Nanobody mutations against a DUF2513 domain protein

The target was a DUF2513 domain-containing protein from Burkholderiales, and the sequence may cover just one domain.

Target sequence: MKRDWDTIRSVLEEIEGLGEQQFQGAQYSYGQDTPPDETERVRHLLLLRDAGFIQGVRFDSLGGPGIASPELTWEGHELLDIIRSKTVWTKVKSMAKDKGLELSLDAVKALGKVALDQVIGGIA

Starting binder, a 116-residue nanobody: EVQLQASGGGLVQAGGSLRLSCAASRSLSDFLRMGWYRQAPGKQRELVASITSDGTIKYPDSVKGRFAISRDNAENTVYLQMNSLKPEDTAVYYCNTRFRGGKHFWGQGTQVTVSS

The predicted pose of the binder on its target:
Amino acid sequence: MKRDWDTIRSVLEEIEGLGEQQFQGAQYSYGQDTPPDETERVRHLLLLRDAGFIQGVRFDSLGGPGIASPELTWEGHELLDIIRSKTVWTKVKSMAKDKGLELSLDAVKALGKVALDQVIGGIA
Amino acid sequence: EVQLQASGGGLVQAGGSLRLSCAASRSLSDFLRMGWYRQAPGKQRELVASITSDGTIKYPDSVKGRFAISRDNAENTVYLQMNSLKPEDTAVYYCNTRFRGGKHFWGQGTQVTVSS
């Protein structure tokens, strides 16, 4: 599965919205009605759950695994804050490029902390 | 329950244009994403345009520059403007929405046939 940071941002934003709206009964799966391009979105959601950024109940369906009642973890909120800020996210990408690093979840989390410090220092 | 009604298909010569409509039974503000898909005989259904609630639009390379998705919130309708049509665009076209909480809904298809 190819990691897509626009998809990761979009997924985290959607899950954040469920909590803010106190939405009940959310289920994300590879169901028969899921469009082909949206199966990657479900894969990213499961990846984020396995990595500790989303919590929720995993279940199996005819089309594959799914997740029920997803919520952002503390780390999920922190990751979203990094990747949805244009200024911070641009710095993270630049730092990764300068260091020859791939944008793994761990690398983005680590670089995001440094990038945030630089942005705050630059604003002052 | 969400109902989607796709219309506007037809027969058109290569180089021509068509505008497809997808009327929703609910306010478009209830959807996180709306998309147009197409399926030719013997092929899998594929994305041709999508628009998210924040206005982000995506197209595959095969239609980029020729197709344009838009929406009219007052009419609860999503449009697909198809220009410079090619015989390869011949397919049944479907609309789909992602509703809050992870559910997807499909409309009935509308046939587009592009003759040479």

The target's site combined helical residues (Glu14, Leu18, Pro36, Asp37, Glu38, Arg41, Val42) with loop residues (Phe23, Ala26 to Ser29, Asp33 to Pro35). Numbering is sequential along each chain and follows no antibody scheme. All structures and outcomes here were computed, not measured, and real binding may differ. Each round mutated the baseline, meaning the best nanobody so far.

Round 1. Isoleucine went in place of Gly102, a CDR3 residue that grazed the target's Glu14, Gln27 and Tyr28. The predicted affinity trailed the baseline's by a wide margin. The model found no reliable binding pose, perhaps because a bulky, branched side chain could not fit so near the target's loop.

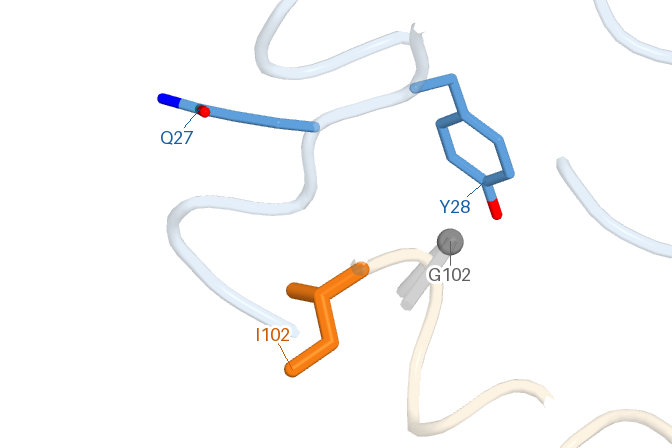
Isoleucine in place of Gly102 near the target's Gln27 and Tyr28, with the old side chain gray, the new one orange and target residues blue. Here and below, any dashes link polar atoms that lie close in one sampled model; only those that persist from model to model count as bonds in the text.

Round 2. Valine went in place of Gly101 in CDR3, whose backbone hydrogen-bonded to that of the target's Gln27. Applied to the baseline, this was predicted to disfavor binding strongly. No dependable pose emerged. Glycine allows backbone angles that valine resists, and the turn may have needed them.

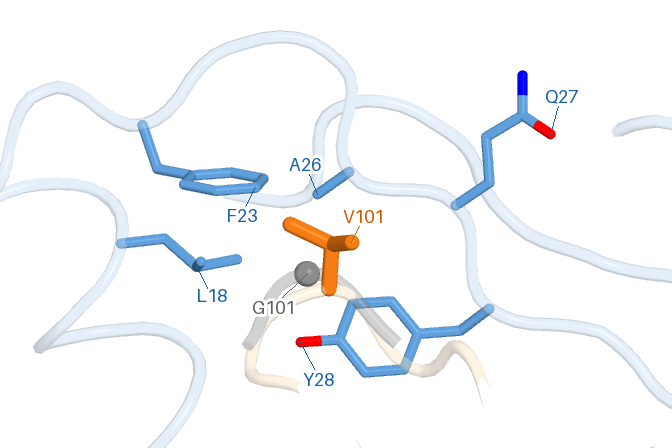
Valine in place of Gly101, laid onto the earlier pose near the target's Leu18, Phe23 and Gln27.

Round 3. Phenylalanine was tried in place of the same Gly101, the backbone partner of the target's Gln27. This variant's computed affinity was far lower than the baseline's. Again the model could not place the nanobody with confidence, suggesting that the trouble went beyond valine's branching to side-chain bulk or the loss of glycine's flexibility.

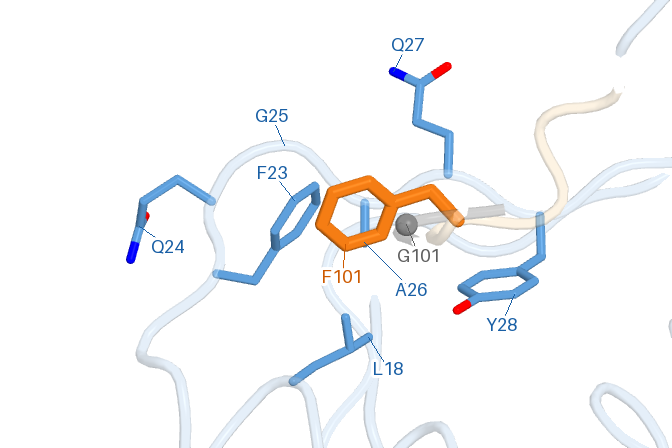
Phenylalanine in place of Gly101, laid onto the earlier pose near the target's Leu18 and Phe23 to Tyr28.

Round 4. Three CDR3 mutations came together: phenylalanine in place of Gly101, alanine in place of Gly102 and asparagine in place of His104. The glycines lay by the target's Gln27, and the histidine rested against its Asp33, Thr34, Pro35 and Glu38. The predicted affinity fell short of the baseline's. The nanobody docked differently, with Phe101 against the target's Glu14, Tyr28 and Arg41, while Ala102 and Asn104 paired backbones with its Ser29 and Gln27, respectively. The ring apparently found room only in a less favorable arrangement.

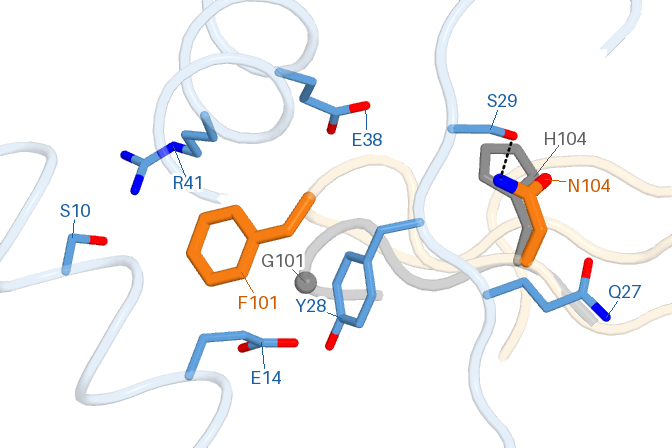
Phenylalanine in place of Gly101 and asparagine in place of His104 near the target's Glu14, Gln27, Tyr28 and Arg41, with the old binder laid onto the new pose.

Round 5. Asparagine went in place of Arg33 in CDR1, valine in place of Arg100 and serine in place of Gly102. Arg33 had formed salt bridges with the target's Asp37 and Glu38, Arg100 had leaned on its Phe23, and Gly102 had skimmed its loop. Together these were predicted to favor binding, and the variant became the baseline. Asn33 lost the bridges, but Val100 met the target's hydrophobic Leu18 and Phe23. Ser102 sat against the target's Tyr28 and hydrogen-bonded to the backbone of its Gln27 and Ser29, while Gly101 switched its bond to Tyr28. The closer fit probably outweighed the lost charge pairing, though no mutation was tested alone.

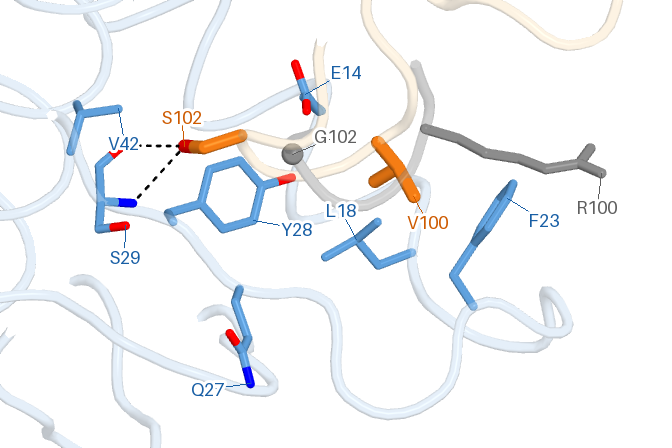
Serine in place of Gly102 and valine in place of Arg100, near the target's Leu18, Phe23 and Gln27 to Ser29.

Round 6. Tyrosine went in place of Asn96, a CDR3 residue now only brushing the target's Pro35. The variant's modelled affinity was higher than the baseline's, and it was carried forward. Tyr96 lay against the target's Pro35 and Glu38, while the binder's His104 left Pro35 and gained a hydrogen bond to the target's Asp33. Aromatic rings stack well on proline, a likely source of the gain.

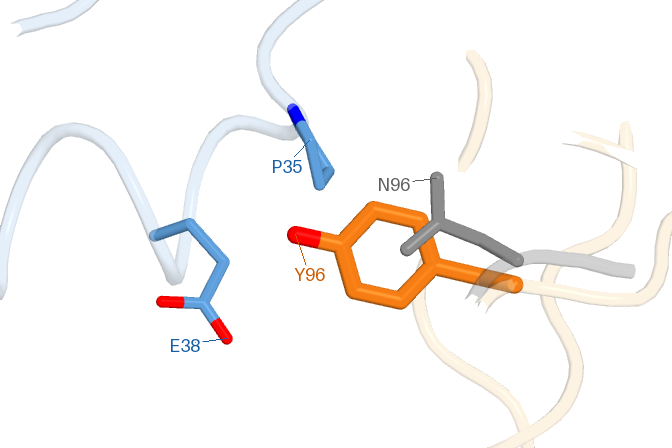
Tyrosine in place of Asn96, beside the target's Pro35 and Glu38.

Round 7. In CDR1, tyrosine went in place of Leu32, which touched the target's Glu14, and lysine in place of Asn33, by now hydrogen-bonded to its Glu38. The pair conferred a predicted affinity exceeding the baseline's, and both were kept. Tyr32 stayed against Glu14, and Lys33 restored salt bridges to the target's Asp37 and Glu38, although Tyr96 lost touch with Glu38. Returning a positive charge to this acidic patch plausibly helped, but its share could not be separated from the tyrosine's.

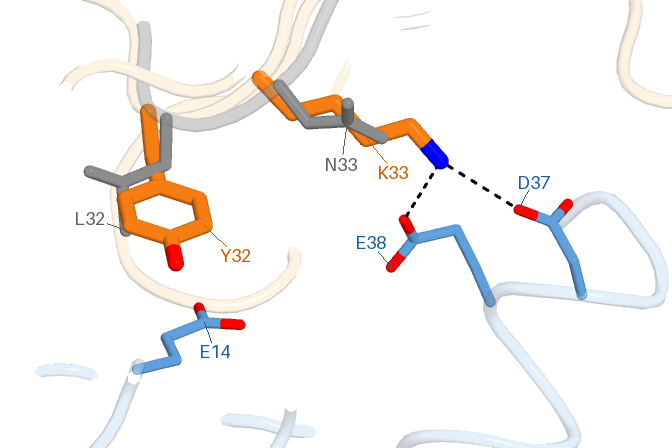
Lysine in place of Asn33 and tyrosine in place of Leu32, near the target's Glu14, Asp37 and Glu38.

Round 8. Isoleucine went in place of Leu28 in CDR1 and aspartate in place of Ser53 in CDR2; neither original residue had a lasting target contact. The pair was computed to be roughly neutral for binding, so the baseline stood. The replacements also stayed clear of the target, which probably explained the lack of effect.

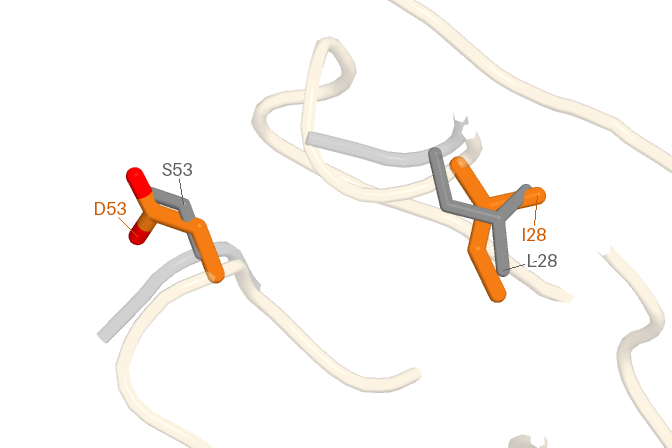
Aspartate in place of Ser53 and isoleucine in place of Leu28, with no target residue close enough to draw.

Round 9. Aspartate in place of Ser53 returned, with leucine in place of Ile57 in CDR2 and tyrosine in place of Phe99 in CDR3. None of the old residues steadily touched the target. Predicted affinity was similar to the baseline's, and nothing was kept. Only Asp53 reached the target, at Gln21, seemingly too lightly to matter.

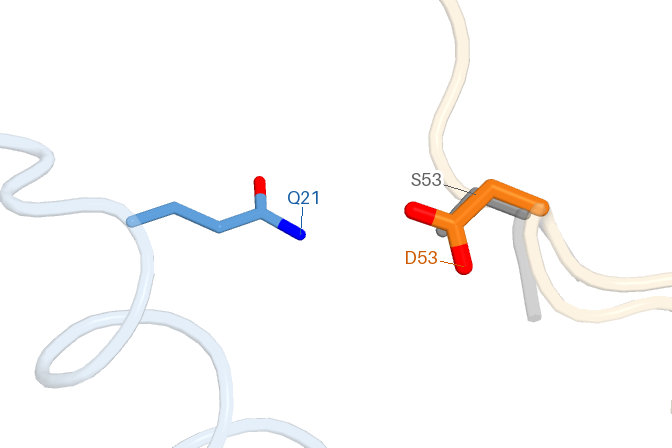
Aspartate in place of Ser53, near the target's Gln21.

Round 10. Glutamate went in place of Tyr32, proline in place of Val100 and glycine in place of Ser102. The old residues had engaged the target's Glu14, its Leu18 and Phe23, and its Gln27 to Ser29, respectively. The predicted affinity trailed the baseline's. Glu32 put a negative charge beside the target's Glu14, Pro100 made only glancing contacts, and Gly102 lacked the serine's hydrogen bonds. The binder's His104 also lost its bonds to the target's Asp33. Any of these could have contributed.

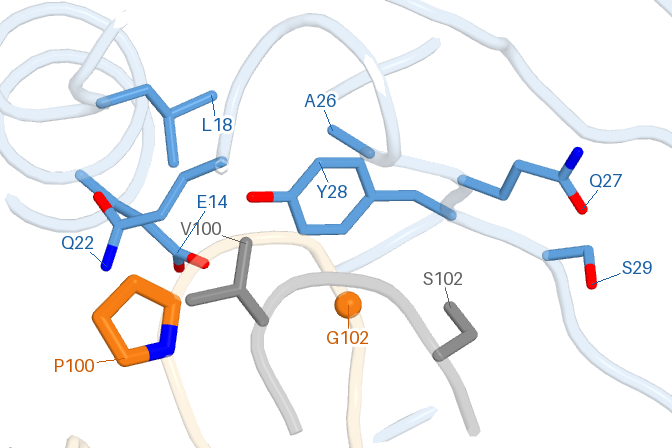
Proline in place of Val100 and glycine in place of Ser102, near the target's Glu14, Leu18 and Gln27 to Ser29.

Round 11. Glutamate in place of Tyr32 and glycine in place of Ser102, neighbors of the target's Glu14 and Tyr28, were joined by asparagine in place of Tyr96, which had rested on its Pro35. Applied to the baseline, these were predicted to disfavor binding heavily. Glu32 again faced a like charge, Gly102 and Asn96 made only faint contact, and His104 left the target's Asp33. The drop was steeper than in round 10, consistent with the value of a ring at position 96.

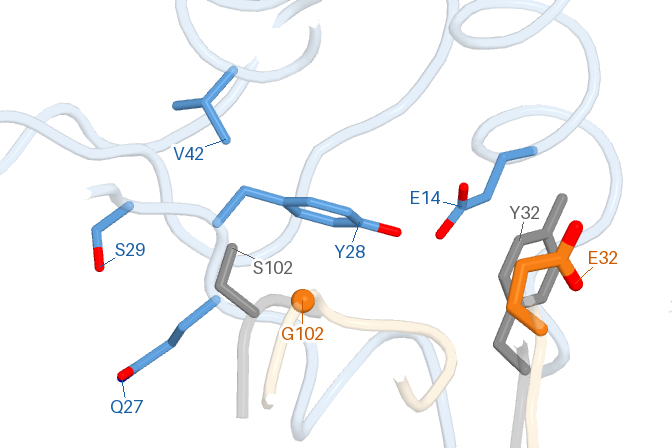
Glycine in place of Ser102 and glutamate in place of Tyr32, near the target's Glu14 and Gln27 to Ser29.

Round 12. Tryptophan went in place of Tyr96, the ring on the target's Pro35. The variant's computed affinity was about level with the baseline's, and tyrosine stayed. Trp96 covered the target's Pro35 and Glu38, but the binder's Lys33 lost its bridge to Asp37 and neared the target's positive Arg41. Gains and losses may have cancelled.

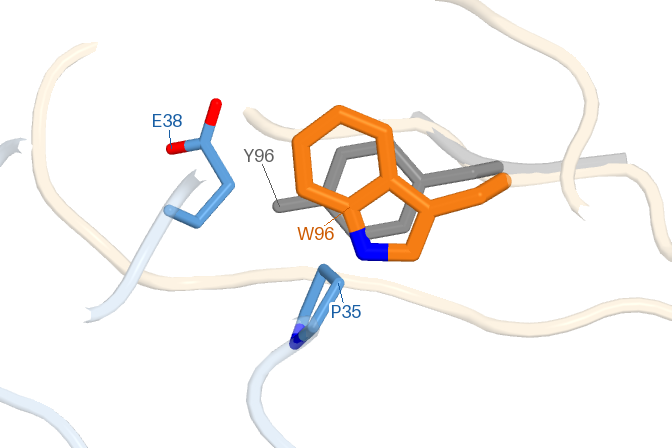
Tryptophan in place of Tyr96, beside the target's Pro35 and Glu38.

Round 13. Leucine in place of Ile57 and tyrosine in place of Phe99, both positions without stable target contact, were tested apart from the aspartate. The predicted affinity roughly equalled the baseline's, and neither was adopted. Neither new side chain engaged the target, so these conservative swaps presumably left the interface undisturbed.

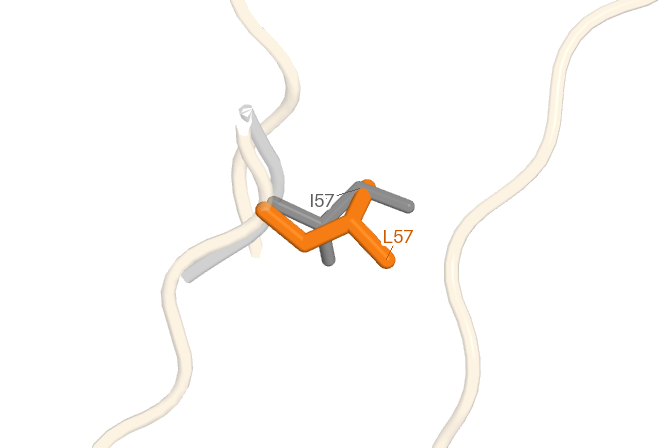
Leucine in place of Ile57, with no target residue near enough to draw.

Round 14. Valine went in place of Tyr96, lysine in place of Arg98 and arginine in place of Ser102. Tyr96 had covered the target's Pro35, Arg98 had formed salt bridges with its Glu14 and Glu38, and Ser102 had bonded to its loop. The combination was predicted to disfavor binding severely. No credible pose remained. Lysine may span two carboxylates less well than arginine, but the missing ring or crowding at position 102 could equally have been responsible.

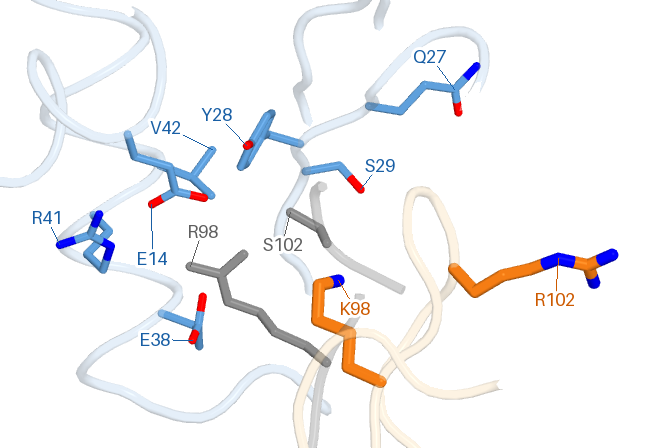
Lysine in place of Arg98 and arginine in place of Ser102, near the target's Glu14, Tyr28, Glu38 and Arg41.

Round 15. Proline went in place of Arg98, the link between the target's Glu14 and Glu38, and histidine in place of Ser102, the partner of its Gln27 to Ser29. The variant's expected affinity was much lower than the baseline's. The model settled on no trustworthy pose. Proline removed the charge and constrained the backbone, while histidine added bulk; either might have sufficed.

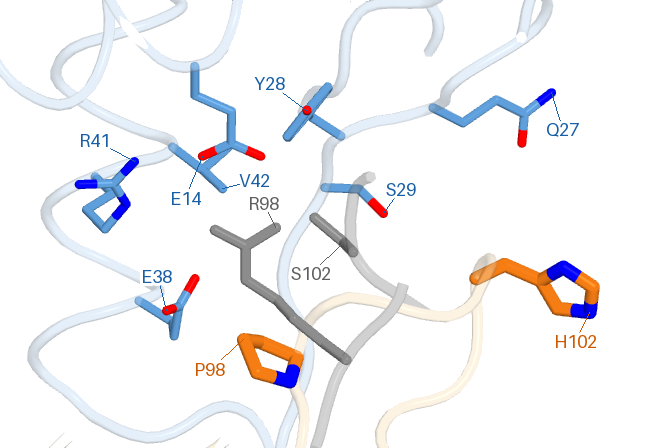
Histidine in place of Ser102 and proline in place of Arg98, laid onto the earlier pose near the target's Glu14, Tyr28 and Glu38.

Round 16. Lysine went in place of Tyr32, which lay against the target's Glu14, and glutamine in place of Gly101, whose backbone bonded to its Tyr28. The predicted affinity fell below the baseline's. Lys32 touched Glu14 without forming a salt bridge, and Gln101 added contacts with the target's Glu14, Phe23, Ala26 and Gln27. These contacts did not explain the decline; strain from replacing the glycine was one possibility, loss of the tyrosine another.

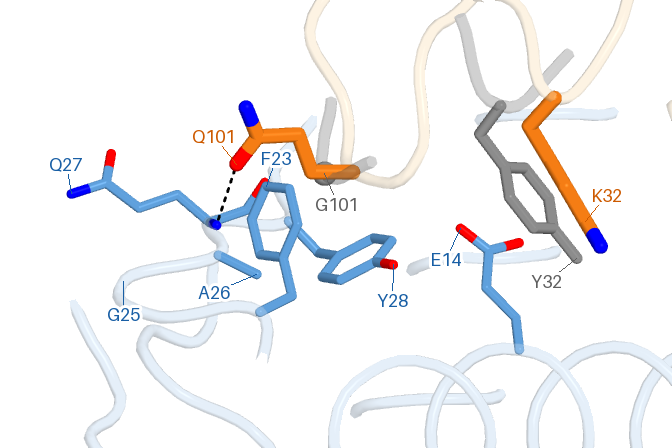
Glutamine in place of Gly101 and lysine in place of Tyr32, near the target's Glu14, Phe23 and Ala26 to Tyr28.

The best design overall came from round 7 and carried Tyr32, Lys33, Tyr96, Val100 and Ser102. Its interface was modelled with confidence, and its predicted binding far surpassed the starting nanobody's.

Final sequence: EVQLQASGGGLVQAGGSLRLSCAASRSLSDFYKMGWYRQAPGKQRELVASITSDGTIKYPDSVKGRFAISRDNAENTVYLQMNSLKPEDTAVYYCYTRFVGSKHFWGQGTQVTVSS

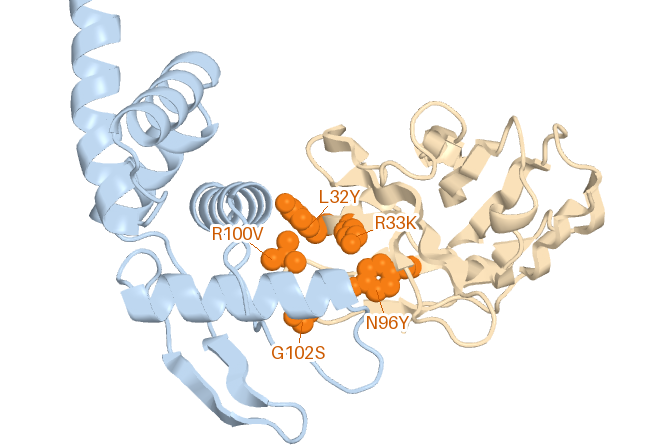
The whole final complex, with the target pale blue, the binder pale orange and side chains that differ from the start as orange spheres.

The predictions favored positive charge facing the target's acidic residues, with the binder's Lys33 bridging Asp37 and Glu38 and its Arg98 bridging Glu14 and Glu38. They favored an aromatic ring at binder position 96 over the target's Pro35, with tyrosine and tryptophan about equal. At the CDR3 tip, they preferred a compact hydrophobic residue at 100 for the target's Leu18 and Phe23, glycine at 101, and a small hydrogen-bonding serine at 102 for its Gln27 to Ser29. The binder's Tyr32 lay on the target's Glu14, while its unchanged Tyr37, Gln44, His104 and Trp106 held the target's Asp33 to Asp37 stretch.

The models argued against any tested replacement of the binder's Gly101, bulk at 102, negative charge at 32 and loss of Arg98, though the last two were seen only alongside other mutations. The swaps tried at binder positions 28, 53, 57 and 99 offered no predicted gain.